User: The target is chromosome partitioning protein ParA from Gammaproteobacteria.

Target sequence: MPEQQLRAQLEALQQTLDDPEFDLSAEERRSLEELANNLEARLLVSEANEESVADPSLADGINLLVEDFAERYPTLSATLRNVVQTLSNMGI

Starting minibinder: DEMFDIFVRIAEILRKSKNARSRQFYREFKGIEKEYRAAPTLKALLKMVLAAGRAAYEVGHLHPEVRRLSKEFIRLAKEFLAAHS

A model of the two together, with the target as the first chain:
Amino acid sequence: MPEQQLRAQLEALQQTLDDPEFDLSAEERRSLEELANNLEARLLVSEANEESVADPSLADGINLLVEDFAERYPTLSATLRNVVQTLSNMGI
Amino acid sequence: DEMFDIFVRIAEILRKSKNARSRQFYREFKGIEKEYRAAPTLKALLKMVLAAGRAAYEVGHLHPEVRRLSKEFIRLAKEFLAAHS
């Protein structure tokens, strides 16, 4: 159930933003906040069974974050990689 | 309608921008506003949700107020949808 997976991944991302153990730059924090907001918007639309348009810039932006966090925060990087896969499986 | 007022406020910020992508979002917002004024349907509301999220994501680096207002809009939309599910 890809919507449930994406919501769990979004919750994990939001926990990261609230966790002071993560030493995020201002730009990294802003990028994760914007991603979380956009994922919430897409989840709300998908959960209401409404059609949305695929957004390649979303996947591209997430893949940059995957690389940024691969060494410092490998679990976060893995979550972001899984977000890209889940979005692909949902066709968005 | 608090959600609609926030959406209109986002559009006004986008209108004032010299950035071409921001102005494309402005035009999209005005189309959705017209649809919602004609019939405040769930479908029109969800178009607003998607547009607000996309605008903040794509051009929010140019417009801090758009980021803030989009977050508030989506929070309110989530609460509304939960209350009417």
């Amino acid at each position: 159930m890809p919507e449930q997976q994406l919501r769990a991944q979004l919750e994990a991302l939001q926990q990261t933003l609230d966790d002071p153990e993560f030493d995020l730059s201002a730009e990294e924090r802003r990028s994760l906040e914007e991603l979380a907001n956009n994922l919430e918007a897409r989840l709300l639309v998908s959960e209401a069974n409404e059609e949305s348009v695929a957004d390649p810039s979303l996947a591209d932006g997430i893949n940059l974050l995957v690389e940024d966090f691969a060494e410092r925060y490998p679990t976060l990087s893995a979550t972001l990689r899984n977000v890209v896969q889940t979005l692909s499986n949902m066709g968005i | 309608d608090e959600m609609f007022d926030i959406f209109v406020r986002i559009a006004e910020i986008l209108r004032k921008s010299k950035n071409a992508r921001s102005r494309q979002f402005y035009r999209e917002f005005k189309g959705i506003e017209k649809e919602y004024r004609a019939a405040p349907t769930l479908k029109a509301l969800l178009k607003m949700v998607l547009a607000a999220g996309r605008a903040a994501y794509e051009v929010g680096h140019l417009h801090p107020e758009v980021r803030r207002l989009s977050k508030e809009f989506i929070r309110l939309a989530k609460e509304f949808l939960a209350a009417h599910s």

The structures and binding effects here are model predictions, so experiments might show something different.

What happens with A56R and K71S in the binder?

Model: This variant is predicted to bind far worse than the start. A56 only grazes the target's E34 and N37, and K71 grazes N37; after the swaps, the binder has no reliable placement. Arginine may be too bulky at 56, but the two effects cannot be separated.

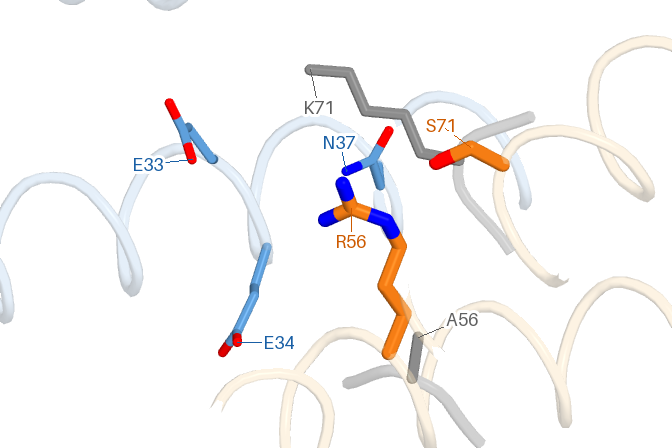
A56R and K71S near target E33, E34 and N37, with old side chains gray, new ones orange and target residues blue. These views use one predicted model apiece and draw its polar contacts as dashes; only those that persist from model to model count as bonds in the text.

User: What about K71M?

Model: Computed binding goes up sharply, making this the best design so far. On binder helix 4, lysine merely brushes the target's N37, whereas methionine rests against it. A flexible, uncharged side chain may settle more easily there.

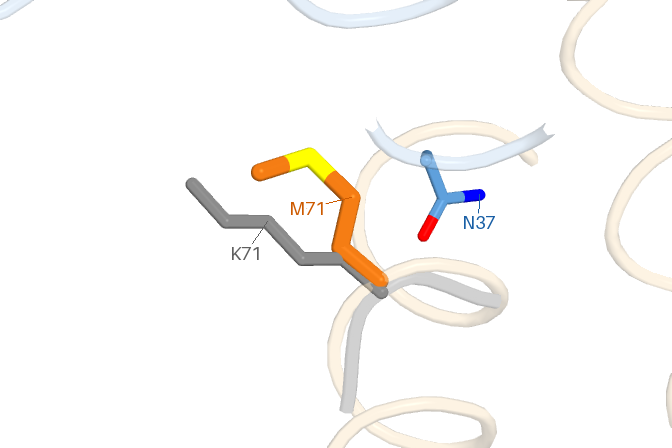
K71M beside target N37.

User: With M71 in place, what does G53T do?

Model: It is predicted to be very harmful and is dropped. G53, on binder helix 3, lightly touches the target's N37, N38 and A41, and threonine leaves no convincing complex. Glycine's lack of a side chain probably lets the helices approach closely.

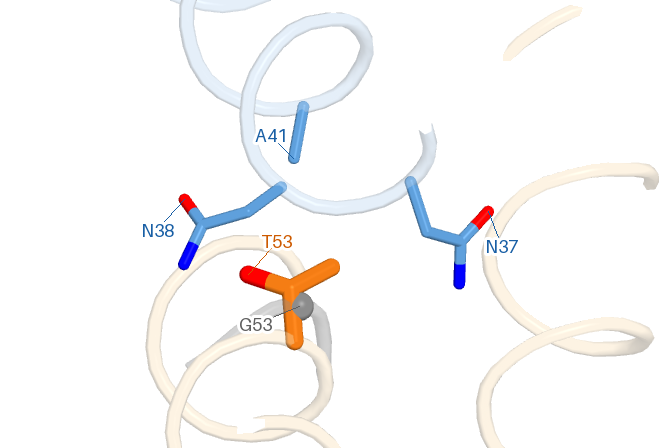
G53T facing target N37, N38 and A41.

User: How do K30D and E58Y fare together?

Model: The pair is predicted to bind better, and both swaps carry forward. E58 hydrogen-bonds to the target's S57 but sits near D55, another negative charge. Tyrosine instead hydrogen-bonds to the target's D55 and L58 backbone and lies against S57, while binder Y57 loses its own bond to that backbone. Relief of repulsion plausibly helps. Position 30, on binder helix 2, makes no lasting target contact either way, though its contribution is not isolated.

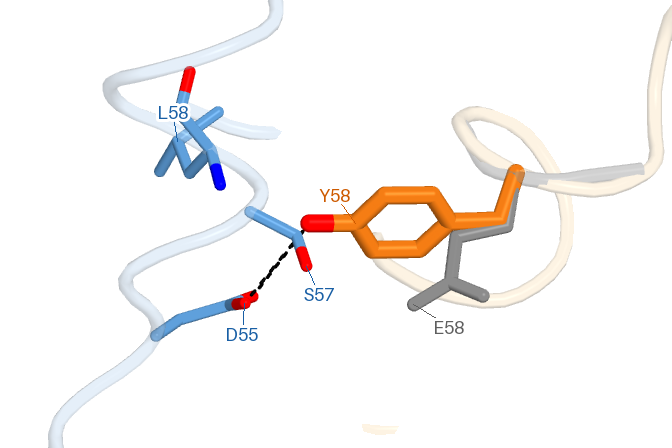
E58Y with target D55, S57 and L58.

User: And L50M with Y57V?

Model: Computed binding goes down steeply, so neither stays. On binder helix 3, L50 leans on the target's R42, and Y57 spreads across its E34, L35, N38 and L58. The variant has no dependable bound arrangement. Valine probably cannot cover the ring's patch, though L50M may also contribute.

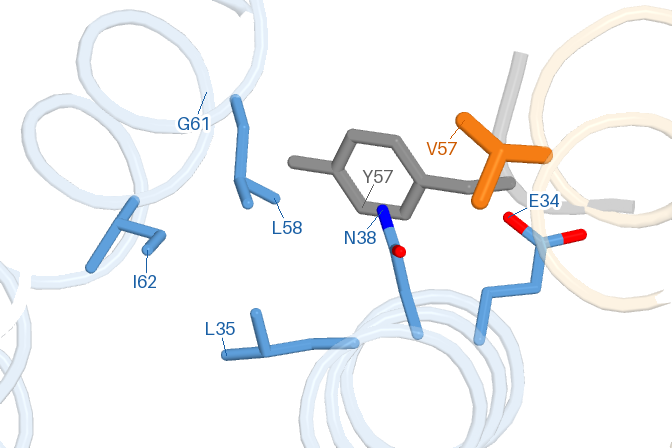
Y57V near target E34, L35, N38, L58, G61 and I62.

User: What does Y57S do alone?

Model: It is predicted to bind far worse, so tyrosine stays. Serine hydrogen-bonds to the target's N38 but gives up all the ring's packing. Binder V49 also loses contact with target L44, and binder Y58 loses its bond to the target's L58 backbone. A small polar contact apparently cannot replace broad coverage.

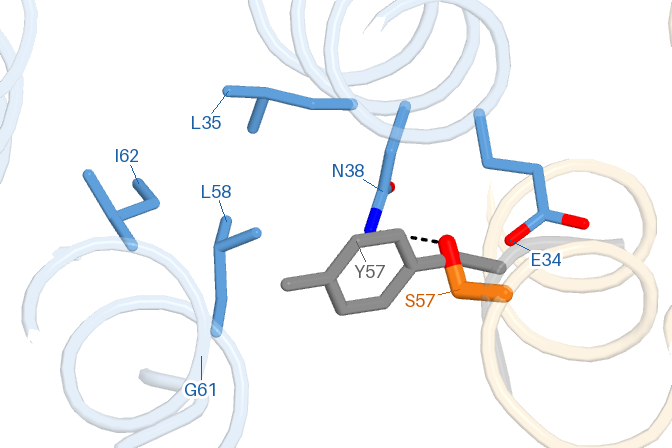
Y57S near target E34, L35, N38, L58, G61 and I62.

User: How about Y57L plus Y58R?

Model: Together they are predicted to be very harmful and are discarded. The two tyrosines span the target's E34, L35, N38, D55, S57 and L58, and without them the docking is uncertain. Leucine's hydrophobicity and arginine's possible attraction to D55 seem insufficient, although neither swap can be blamed alone.

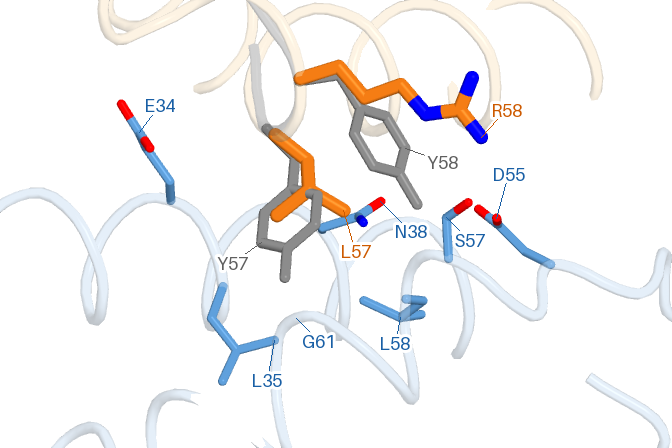
Y57L and Y58R overlaid on the earlier design's pose, with target E34, L35, N38, D55, S57, L58 and G61.

User: What comes of R54A and A56G?

Model: Computed binding goes up, and this becomes the best design so far. On binder helix 3, R54 forms a salt bridge with the target's D55 but lies near its positive R42. Alanine sheds both interactions, and a backbone hydrogen bond links it to target N38. G56 just skims target E34. Binder V49 trades target L44 for V45, and binder L50 gains target V45 and S52. Smaller side chains and less repulsion may let the helix seat better, but the credit belongs to the pair.

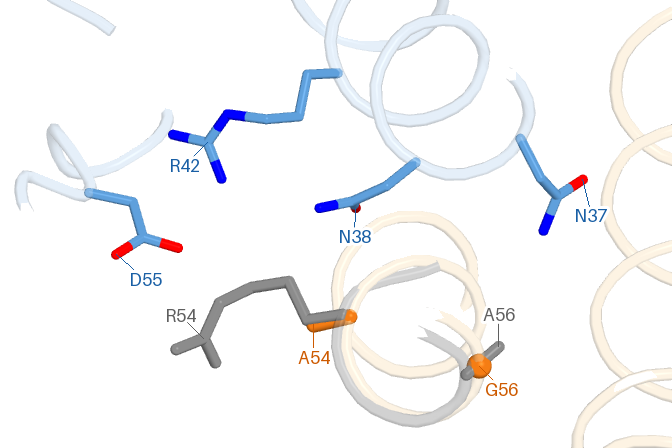
R54A and A56G with target N37, N38, R42 and D55.

User: What is the effect of R67S?

Model: It is predicted to be harmless, but brings no gain and is not kept. On binder helix 4, R67 lies against the target's R30 and E34 and forms salt bridges with E33 and E34. Serine makes a hydrogen bond to E34 instead. The bridges may add little overall, perhaps because the target's positive R30 is so close.

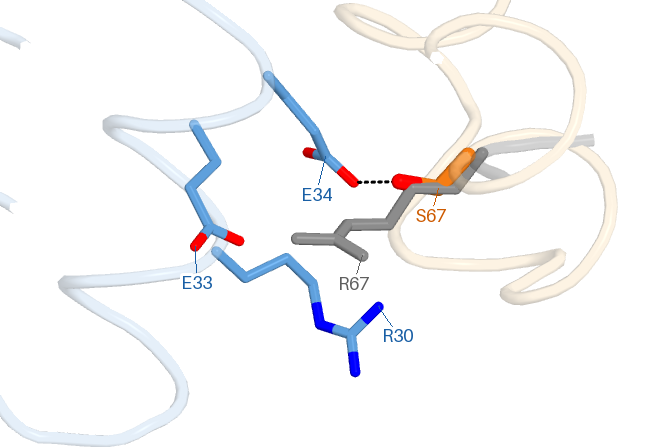
R67S beside target R30, E33 and E34.

User: And K78V?

Model: This variant is predicted to bind far worse, so lysine remains. K78, on binder helix 4, lies along the target's E40 and L44 and pairs with E40's charge, despite target R7 nearby. Valine yields no trustworthy placement, plausibly because it lacks both reach and charge.

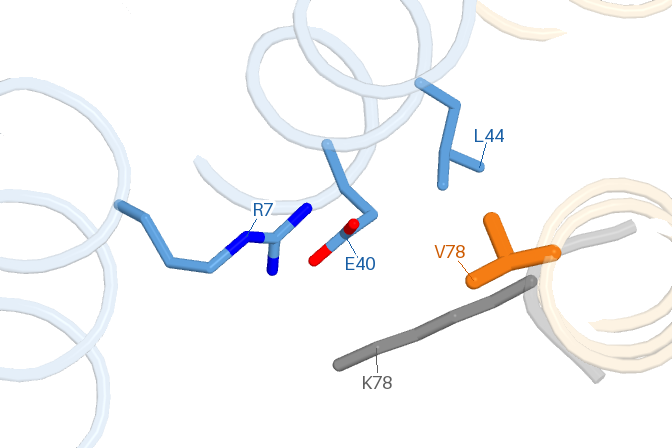
K78V overlaid on the earlier design's pose, with target R7, E40 and L44.

User: What does G56R do?

Model: Computed binding goes down sharply, and glycine stays. G56 hardly touches the target's E34, and arginine leaves no well-defined complex, even with that acid available as a partner. This suggests too little room, and that arginine could suffice to explain the A56R and K71S result.

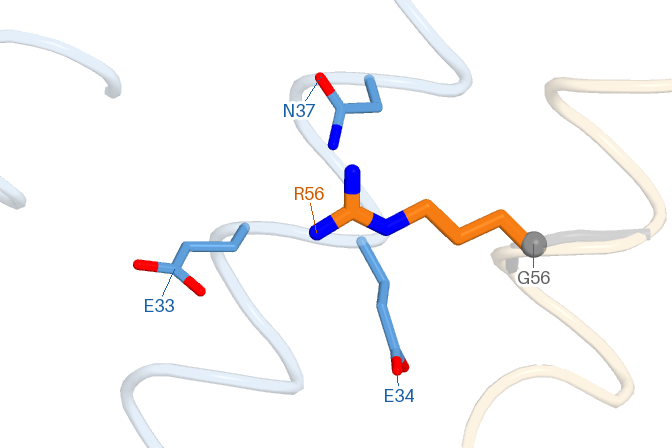
G56R facing target E33, E34 and N37.

User: How does Y57Q with K78R compare?

Model: It is predicted to bind worse than the best design so far and is set aside. Glutamine keeps contact with the target's E34, L35 and N38 and hydrogen-bonds to N38, but misses L58. Arginine preserves the packing against target E40 and L44 and the salt bridge, without the nearness to R7. Losing L58 looks the likelier cause, though the swaps come together.

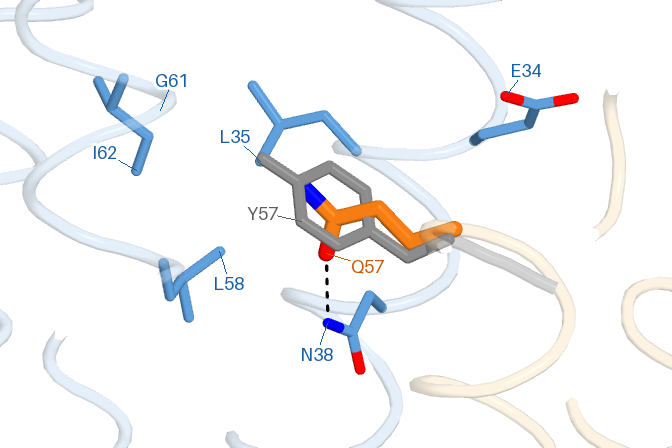
Y57Q near target E34, L35, N38, L58, G61 and I62.

User: What about I74V?

Model: Computed binding is about unchanged, so I74 remains. From binder helix 4, both side chains nestle against the target's N37, E40 and A41, and binder Y58 gains packing against target D55. Valine is also branched and hydrophobic, which seems enough.

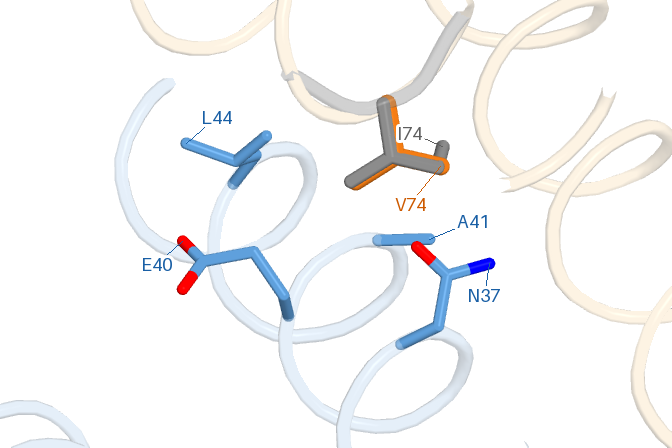
I74V with target N37, E40, A41 and L44.

User: And H61K combined with M71K?

Model: The combination is predicted to be neutral and is not adopted. H61, on binder helix 3, grazes the target's E34, while K61 forms a salt bridge with its E27. M71 by now covers target E33, E34 and N37, whereas lysine keeps only N37. The new bridge may offset that loss, or methionine may matter less in this background.

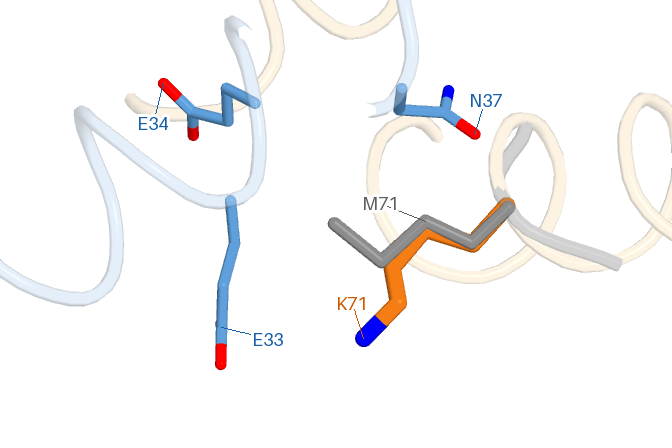
M71K beside target E33, E34 and N37.

User: What happens with I74S?

Model: It is predicted to be very harmful and is dropped. Isoleucine's fit against the target's N37, E40 and A41 gives way to an uncertain binding mode. Since valine is tolerated, serine is probably too small or too polar.

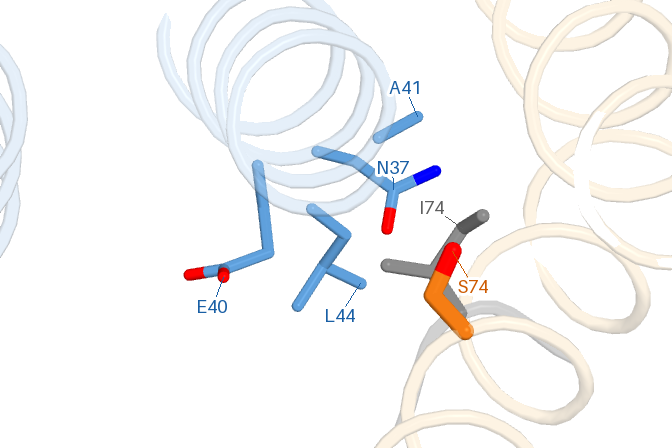
I74S overlaid on the earlier design's pose, with target N37, E40, A41 and L44.

User: How does G53N fare?

Model: It is predicted to bind far worse, so G53 stays. Glycine sits just against the target's N37, N38 and A41, and asparagine, like threonine, gives no reliable complex. Space seems to matter more here than potential hydrogen bonds.

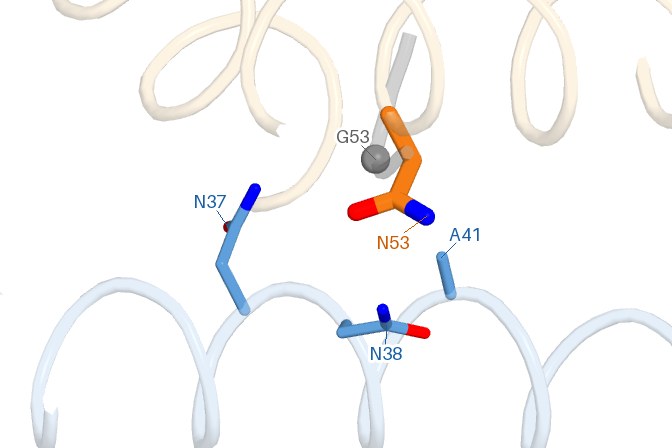
G53N facing target N37, N38 and A41.

User: What about L50F and Y57F?

Model: Computed binding goes down greatly, and neither is kept. F50 retains the target's R42 and S52 but loses V45, F57 meets the same residues as tyrosine, and binder V49 regains target L44. These modest changes do not explain so large a drop, and either swap could be responsible.

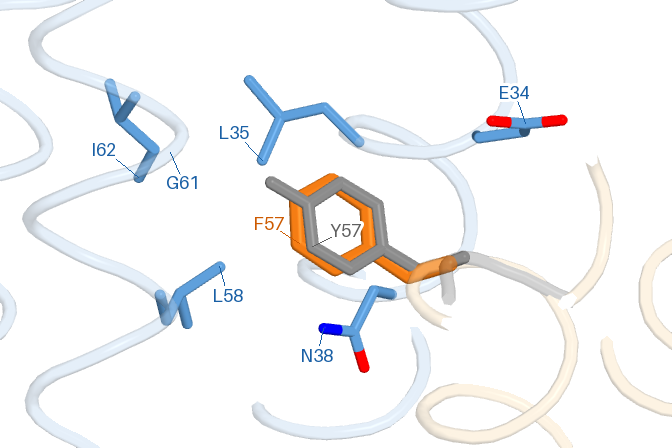
Y57F near target E34, L35, N38, L58, G61 and I62.

User: Which design is best overall?

Model: The one carrying K30D, R54A, A56G, E58Y and K71M, which is predicted to bind far better than the start.

Its sequence: DEMFDIFVRIAEILRKSKNARSRQFYREFDGIEKEYRAAPTLKALLKMVLAAGAAGYYVGHLHPEVRRLSMEFIRLAKEFLAAHS

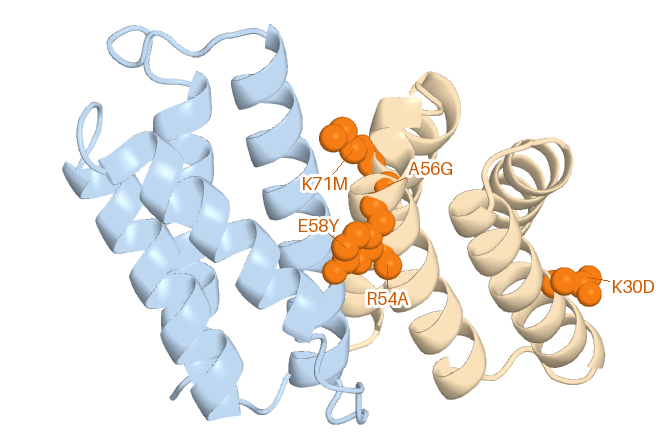
The whole final complex, with the target pale blue, the binder pale orange and side chains that differ from the start as orange spheres.

User: What does this target want from a binder?

Model: The predictions favor a close fit by binder helices 3 and 4. On helix 3, that means glycine at 53, small residues at 54 and 56, Y57 across the target's E34, L35, N38 and L58, and Y58 hydrogen-bonding to its D55 and L58 backbone. The binder's hydrophobic L46, V49 and L50 cover the area around target V45, though none is varied alone.

On helix 4, they favor methionine at 71 against target N37, isoleucine or valine at 74, and a long, positive side chain at 78 for target E40. Binder S70 bonds to target N37 and binder L81 meets target L44, both untested, while position 67 tolerates serine.

They disfavor threonine or asparagine at 53, arginine at 56, serine at 74 and valine at 78, and every variant that replaces Y57 is predicted to bind worse. Like charges beside the target's R42 and D55 may also be worth avoiding, though that evidence comes from paired swaps.